Client: How does a binder grip a surface that mixes charged side chains, exposed loop backbone and aromatic rings? My target is a DUF1398 domain-containing protein from a Chitinophagaceae bacterium, and my binder is a nanobody, numbered sequentially rather than by an antibody scheme.

Target: MQKLTSQQVREAEIRSSGQPFASYIKNLHQLGVDRYEVSLANGERKFTYSINQELVIPGNSTVRRHCSDVFELSAVAAAIARNKEGLTDYGKFLDEIAHAGVHTYTADVAGKQVIYNGKKVSEVYAEPIPSMDNE

Starting nanobody: DVQLVESGGGVVQPGGSLRLSCVASGYSIGNYAVGWYRQAPGKEREKVAHIYRRGGTDYADSAKGRFTISRDESKNTVYLQMNSLRPEDTAAYYCRALSQYTDDDYWGQGTLVTVSS

Backbone model:
């Protein structure tokens, strides 16, 4: 496997614009990505690909978020629902889940789920990523 | 990649109107949330209005009732209709397209609006 580049990730993102999140996940899977983790405080993304190789993409330098130490599962679920309905952009979505106590999320590309994590190991909310097949 | 070009700025008297345009290339504007921002001399850049992918809008208090953001997907363009302009609206106005899946954003170069008597 060739090394994954930030340019390839950006191109996959642009190709996926206007498509469901599952399409972005499919494009990342075709690049060999197993999962990626997002730090909500600064937007940093860490991609794990081709078994144990990593690509770290720094966050937007203008992004800073305070992540609450109180994990509110119902607030996380509500923020996800609003974003799925198109009522929030990505940045507003991350603001909302950070205020609800999420500190990181992991898109498990191979496992087709997103895992939202609070500060403590026990603070977890998992959301499935729908299949791209006919459902 | 994604490019945004603003136009429609100019000099206008208080109480006048201007319509700013933001034309996108390299992608469809309807696939992004788009915002207008402004920066007056000596001040920090501030949000004026947003339009979300499904058409919902959001306005700064200073813009409510006077400014309207809208989108024409057939022309790949987002507009800011500015009515009842005041001297404090004088600023460089910037278009911003917001990434759907990341904190990345795309900015235009800006268009100047001057409101003076």

Consultant: Polar groups buried on binding need partners to replace water, while nonpolar ones need a close fit. All structures and binding effects here are computed, with none tested by experiment.

Client: The first round makes S99H and D103I in CDR3. Ser99 hydrogen-bonds to the target's Glu13, while Asp103 contacts its Asn60, Val63 and Tyr90 and forms a salt bridge with its Arg65.

Consultant: The modelled interaction gets weaker, and no reliable pose emerges. Losing those polar partners may matter, but the replacements cannot be judged separately.

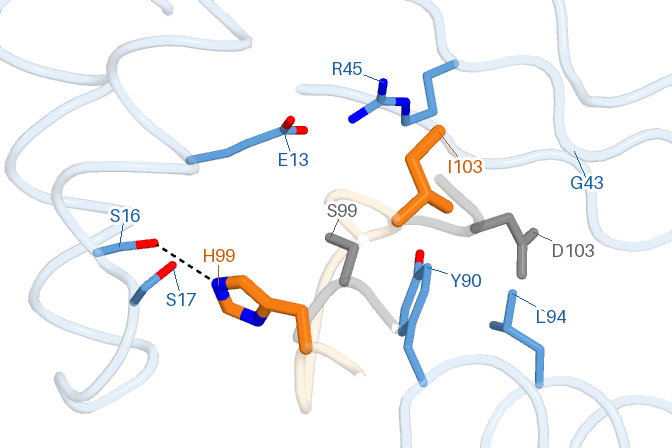
S99H and D103I near the target's Glu13, Arg45 and Tyr90, with old side chains gray, new ones orange and target residues blue. Throughout, dashed lines are the polar contacts of just the one model drawn; the text goes by what most predictions agree on, which may be fewer bonds.

Client: What about R53Q and Y101G? In CDR2, Arg53 has no steady contact. In CDR3, Tyr101 bonds to the target's backbone from Gln19 to Phe21 and rests against its Phe21 and Tyr24.

Consultant: A large predicted loss, with the binder's placement uncertain. Glycine removes the ring and loosens the loop, making it my main suspect.

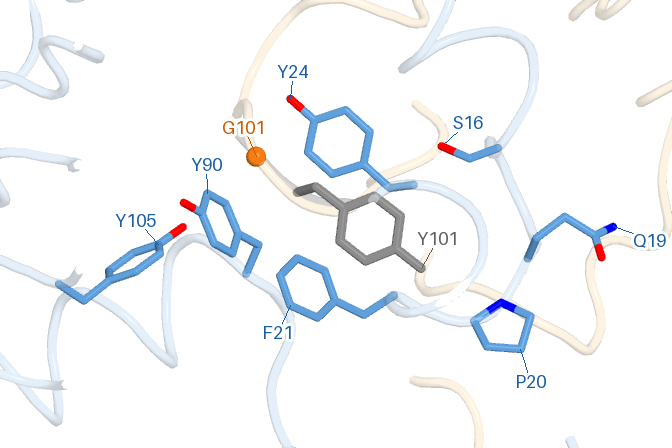
Y101G beside the target's Gln19, Pro20, Phe21 and Tyr24.

Client: Take S99F with T102S. Both old residues hydrogen-bond to the target's Glu13, and Thr102 also lies against its Arg45.

Consultant: The modelled interaction gets stronger, so this becomes the running best. Phe99 covers the target's helical Arg10, Glu13 and Ile14. Ser102 keeps a bond to Glu13, which now also engages the binder's backbone at positions 100 to 102. Nonpolar cover beside a well-paired carboxylate plausibly helps, though the credit is shared.

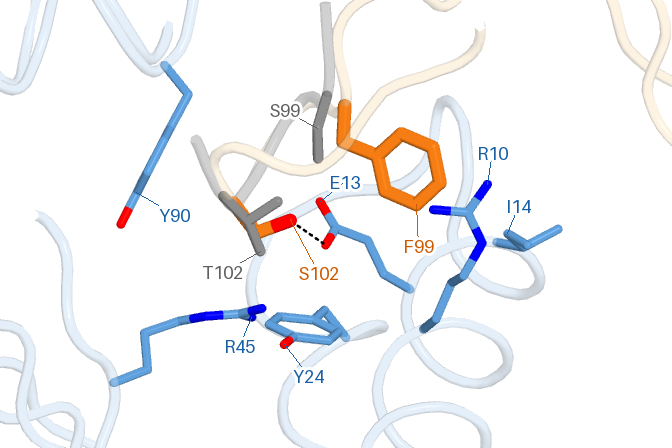
S99F and T102S with the target's Arg10, Glu13, Ile14 and Arg45.

Client: And R54Q with R96G? Arg54, in CDR2, lies along the target's Glu85 to Leu87, bonding to its backbone. Arg96, in CDR3, only grazes the target's Asn60.

Consultant: That is far inferior by the score and yields no dependable pose. Either CDR2 loses a useful side chain or glycine unsettles the base of CDR3; this round cannot tell which.

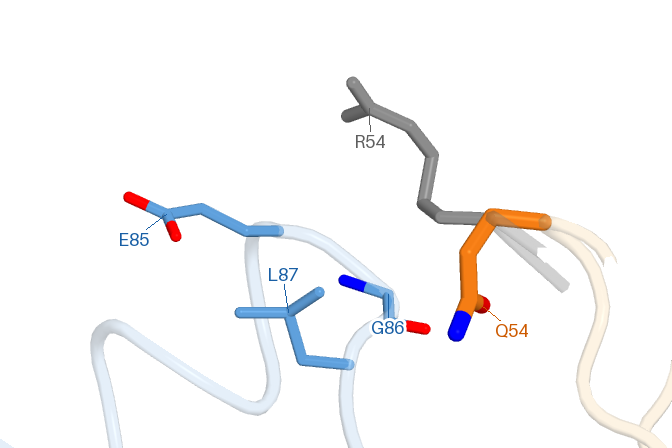
R54Q beside the target's Glu85, Gly86 and Leu87.

Client: Next come S28N in CDR1, G56N in CDR2 and Y101F. Ser28 and Gly56 lack steady contacts. Tyr101 sits on the target's Pro20, Phe21 and Tyr24, bonding to its Glu13 and the backbone of Gln19 and Phe21.

Consultant: A predicted gain, and all three are carried forward. Phe101 gives up the hydroxyl's bonds but keeps the ring packing and its backbone bond to Glu13. Asn56 reaches the target's Leu87, bonding to its backbone, while Asn28 stays uninvolved. The ring seems more important than the hydroxyl, though Asn56 could supply the gain.

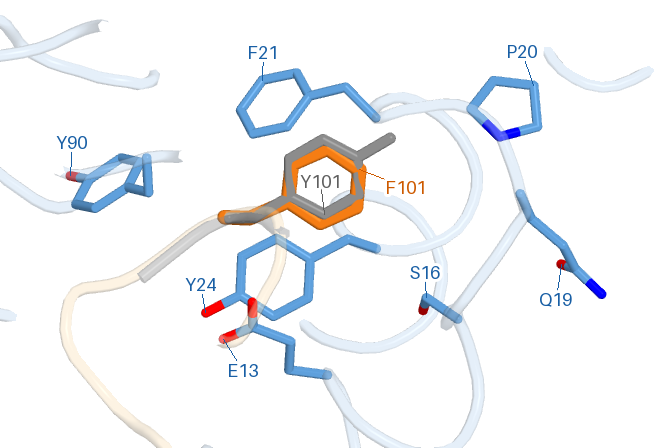
Y101F among the target's Glu13, Pro20, Phe21 and Tyr24.

Client: How do Y52E and D103I fare? Tyr52, in CDR2, rests on the target's Leu87, Thr88 and Asp89, and Asp103 on its Tyr90.

Consultant: The modelled interaction gets much weaker, with no trustworthy pose. Glutamate would replace a broad ring with negative charge near Asp89, a likely repulsion. Ile103 may contribute too.

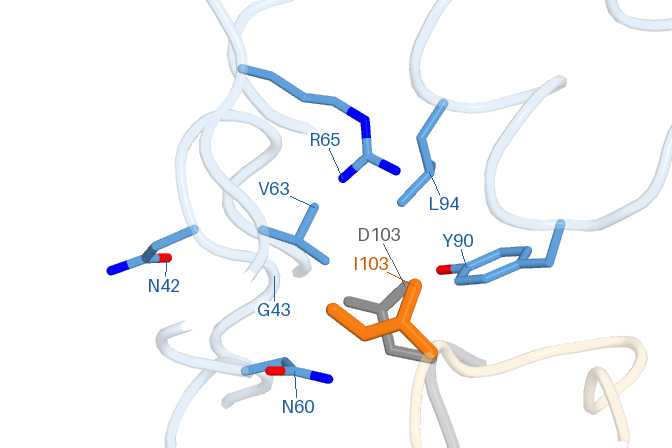
D103I near the target's Asn60, Arg65 and Tyr90.

Client: Consider L98F, F99L and S102T, all in CDR3. Leu98 touches the target's Asp89, Phe99 spans its Arg10, Glu13 and Ile14, and Ser102 bonds to Glu13.

Consultant: The predicted loss is large. Phe98 still meets Asp89 and Thr102 still bonds to Glu13, adding packing on the target's Tyr24 and Arg45, but Leu99 reaches only Glu13. The binder's Asp104 switches its salt bridge from Arg10 to Arg45. Reduced helix coverage is a plausible cause.

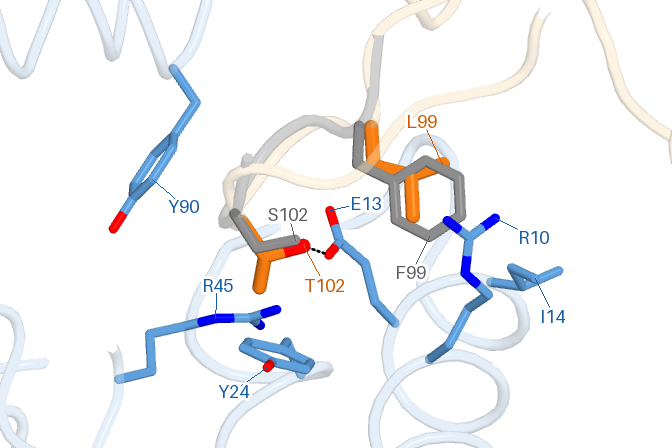
F99L and S102T with the target's Arg10, Glu13, Ile14, Tyr24 and Arg45.

Client: What of A33P alone? Ala33, in CDR1, just brushes the target's Asp89.

Consultant: By the score it is far inferior. Pro33 actually packs against Asp89, so the contacts do not explain this. Proline lacks a backbone NH and restricts the chain, which may strain the nanobody.

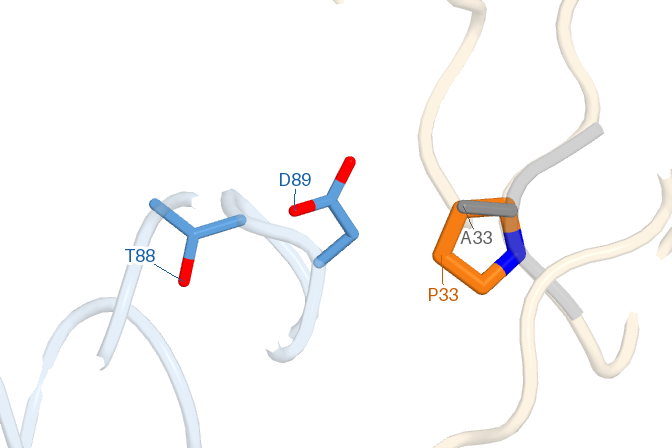
A33P beside the target's Thr88 and Asp89.

Client: Now D58N, F99Y and D103G. Asp58, in CDR2, skims the target's Lys92, Phe99 covers its Arg10, Glu13 and Ile14, and Asp103 meets its Tyr90.

Consultant: A large predicted loss, leaving the pose unresolved. Glycine could make CDR3 too flexible, but any of the three might be responsible.

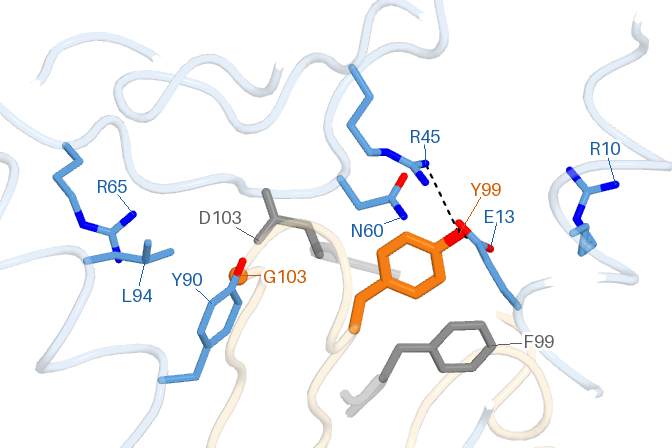
F99Y and D103G near the target's Arg10, Glu13, Asn60 and Tyr90.

Client: And R54Q by itself? Arg54 now packs on the target's Leu87 and bonds backbone to backbone with its Gly86.

Consultant: The modelled interaction is about unchanged, so Arg54 stays. Gln54 keeps both contacts, suggesting that the charge is dispensable. That points to R96G in the earlier pairing, although the surrounding sequence has since changed.

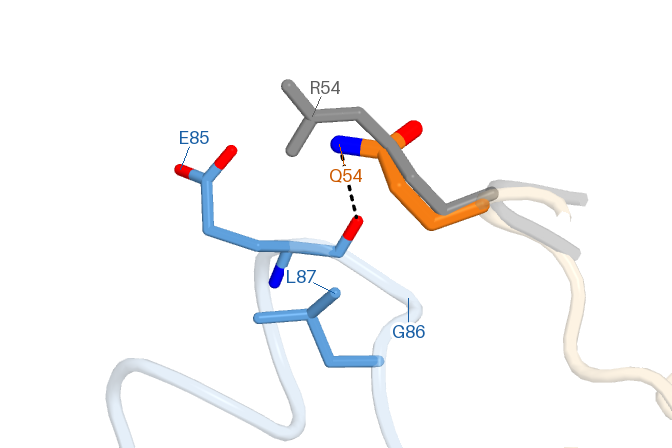
R54Q against the target's Glu85, Gly86 and Leu87.

Client: What happens with N31S and Y52L? Asn31, in CDR1, lies on the target's Ser17 and Gly18, and Tyr52 across its Leu87 to Asp89.

Consultant: The modelled interaction gets weaker. Ser31 retains only Ser17 and Leu52 only Thr88, while the binder's Arg54 loses its bond to Gly86. The smaller side chains seem to support the interface less well.

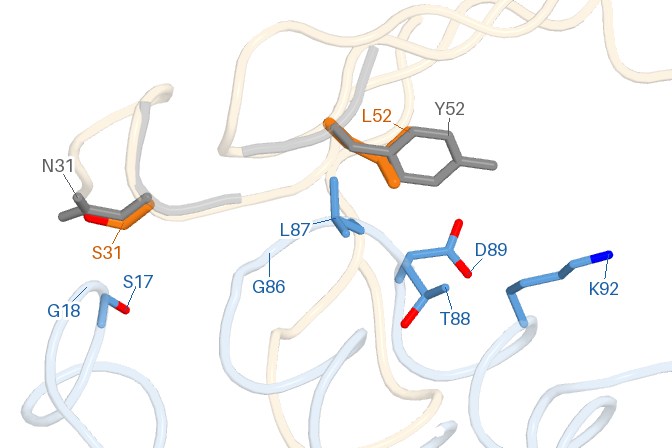
N31S and Y52L with the target's Ser17, Gly18 and Leu87 to Asp89.

Client: Suppose we pair F99Y and Y106S in CDR3. Both old rings touch the target's Arg10 and Ile14, and Phe99 also its Glu13.

Consultant: There is no clear predicted gain or loss, and neither is kept. Tyr99 preserves the packing, and both new hydroxyls bond to Arg10. Either ring apparently suits position 99, shifting suspicion in the D58N, F99Y and D103G round toward the other replacements.

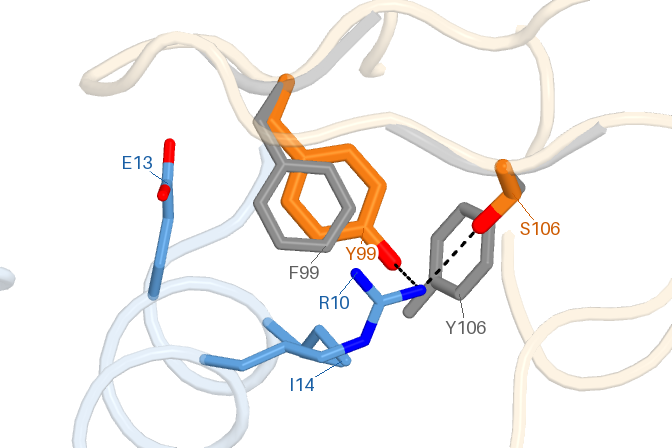
F99Y and Y106S beside the target's Arg10, Glu13 and Ile14.

Client: What about D105S? Asp105, in CDR3, bonds through its backbone to the target's Arg10.

Consultant: It is superior by the score and becomes the running best. Ser105 hardly meets Arg10, while the binder's Arg54 regains a bond to the target's Glu85 backbone. The contacts offer no clear explanation; trimming the run of aspartates at positions 103 to 105 might ease repulsion within the loop.

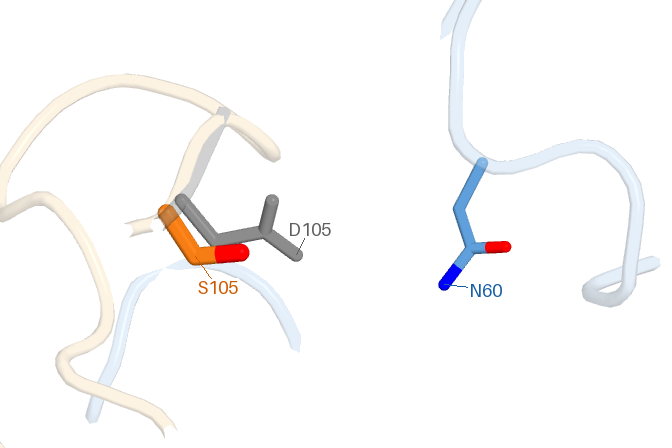
D105S near the target's Asn60.

Client: And R54G? Arg54 packs on the target's Glu85 and Leu87 and bonds to the backbone of Glu85 and Gly86.

Consultant: A predicted loss. Gly54 keeps only the backbone bond to Gly86. Since glutamine was tolerated, the position seems to need a side chain that can pack, charged or not.

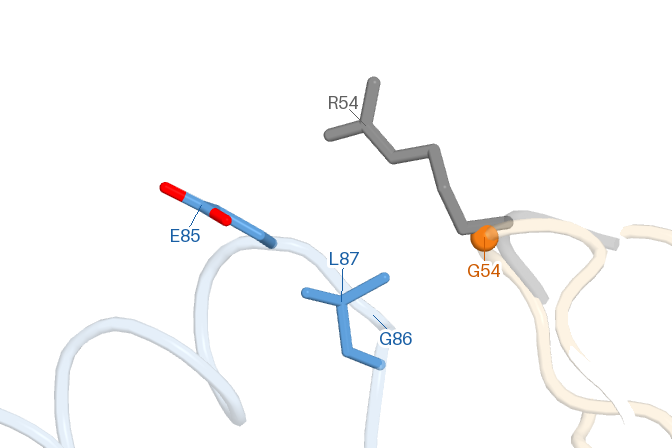
R54G beside the target's Glu85, Gly86 and Leu87.

Client: Take N31G with D58E. Asn31 rests on the target's Ser17 and Gly18, and Asp58 has no steady partner.

Consultant: By the score it is roughly level, and the running best stands. Gly31 scarcely reaches Gly18, while the longer Glu58 forms a salt bridge with the target's Lys92. The effects may cancel, or both may be small.

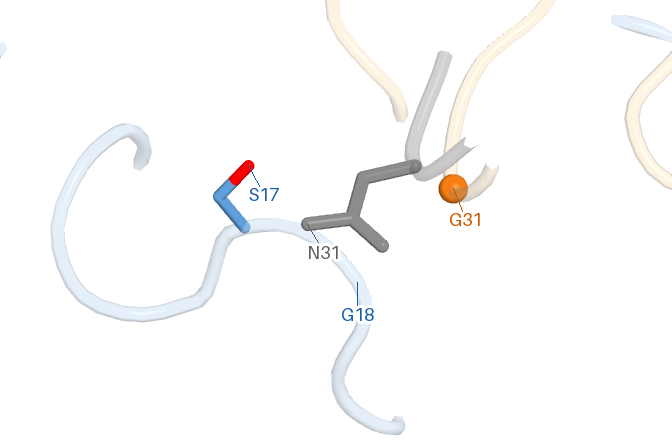
N31G beside the target's Ser17 and Gly18.

Client: How about N31G, A33P and R53S? Asn31 meets the target's Ser17 and Gly18, Ala33 grazes its Asp89, and Arg53 now packs on its Gly86 with a bond between backbones.

Consultant: The modelled interaction gets much weaker. Gly31 loses contact, Pro33 presses on Asp89, and Ser53 bonds to the Gly86 backbone without the packing. Proline is the likeliest cause, given its large predicted loss alone.

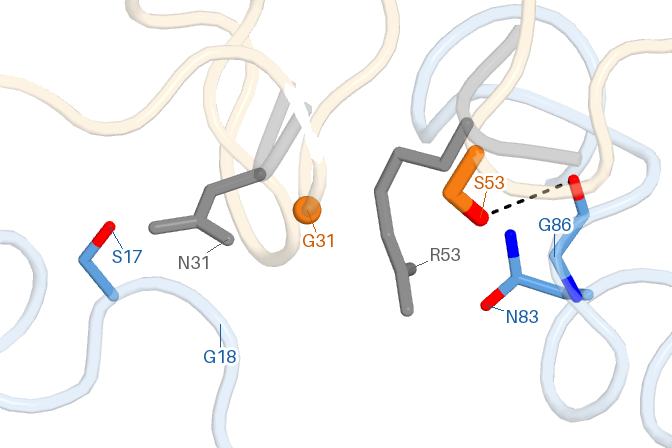
N31G and R53S with the target's Ser17, Gly18 and Gly86.

Client: Then N31H, A33G and F99L? Asn31 and Ala33 sit as before, and Phe99 covers the target's Arg10, Glu13 and Ile14.

Consultant: This is inferior by the score. His31 keeps its packing and adds a bond to the target's Ser17, Gly33 makes no steady contact, and Leu99 again reaches only Glu13. That repeated shortfall suggests the ring matters, though Gly33 may also cost something.

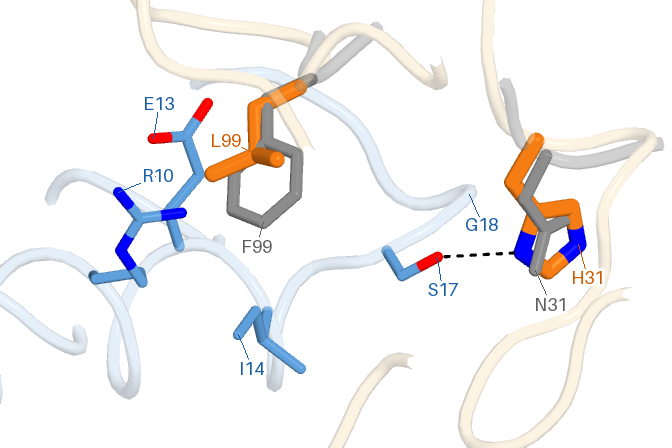
N31H and F99L with the target's Arg10, Glu13, Ile14, Ser17 and Gly18.

Client: What about R53L, N56H and S102Y? Arg53 contacts the target's Gly86, Asn56 its Leu87, and Ser102 bonds to its Glu13.

Consultant: A large predicted loss, and the pose shifts. Leu53 loses contact, while His56 still holds Leu87. Tyr102 packs on the target's Glu13 and Tyr24, bonding to Ser16 and the Glu13 backbone. The binder's Tyr32 leaves the target's Ser17 for the loop around Thr88. The bulky ring may force this movement, but it is not tested alone.

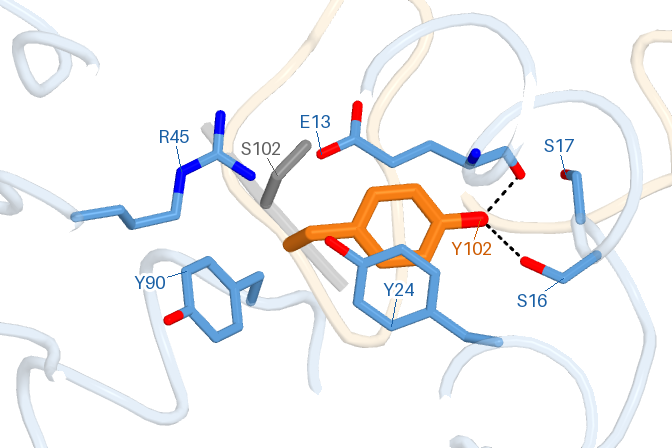
S102Y among the target's Glu13, Ser16, Tyr24 and Arg45.

Client: Which design is best overall?

Consultant: The one carrying S28N, G56N, S99F, Y101F, T102S and D105S. It is far superior to the start by the score, with a confidently predicted interface.

Final nanobody: DVQLVESGGGVVQPGGSLRLSCVASGYNIGNYAVGWYRQAPGKEREKVAHIYRRGNTDYADSAKGRFTISRDESKNTVYLQMNSLRPEDTAAYYCRALFQFSDDSYWGQGTLVTVSS

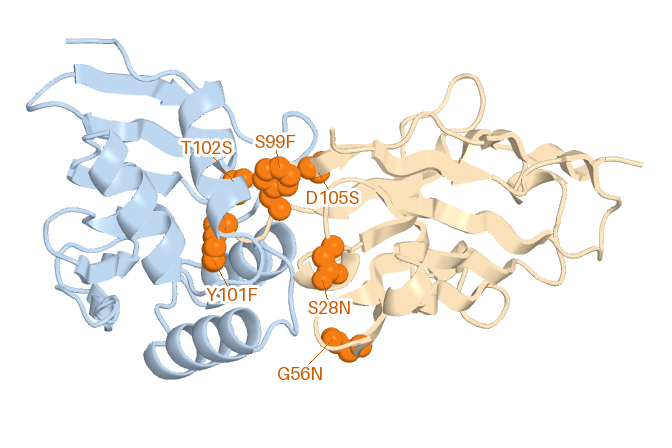
The whole final complex, with the target pale blue, the binder pale orange and side chains that differ from the start as orange spheres.

Client: So what does this target want from a binder?

Consultant: In CDR3, the predictions favor an aromatic ring at 99 over the target's Arg10, Glu13 and Ile14, and phenylalanine at 101 against its Pro20, Phe21 and Tyr24. A small serine at 102 joins the loop's backbone in bonding to Glu13. The favored design keeps Asp103 by the target's Tyr90 and Asp104 paired with its Arg10, but prefers serine to aspartate at 105.

In CDR2, they favor following the target's Glu85 to Asp89 loop, with tyrosine at 52, arginine or glutamine at 54, and asparagine bonding to backbone at 56. In CDR1, Tyr32 holds the target's Ser17, while position 31 looks more forgiving.

They argue most directly against proline at 33 and glycine at 54. Designs with glycine at 96, 101 or 103, isoleucine at 103, leucine at 99, glutamate or leucine at 52, or tyrosine at 102 also show predicted losses, though always alongside other replacements.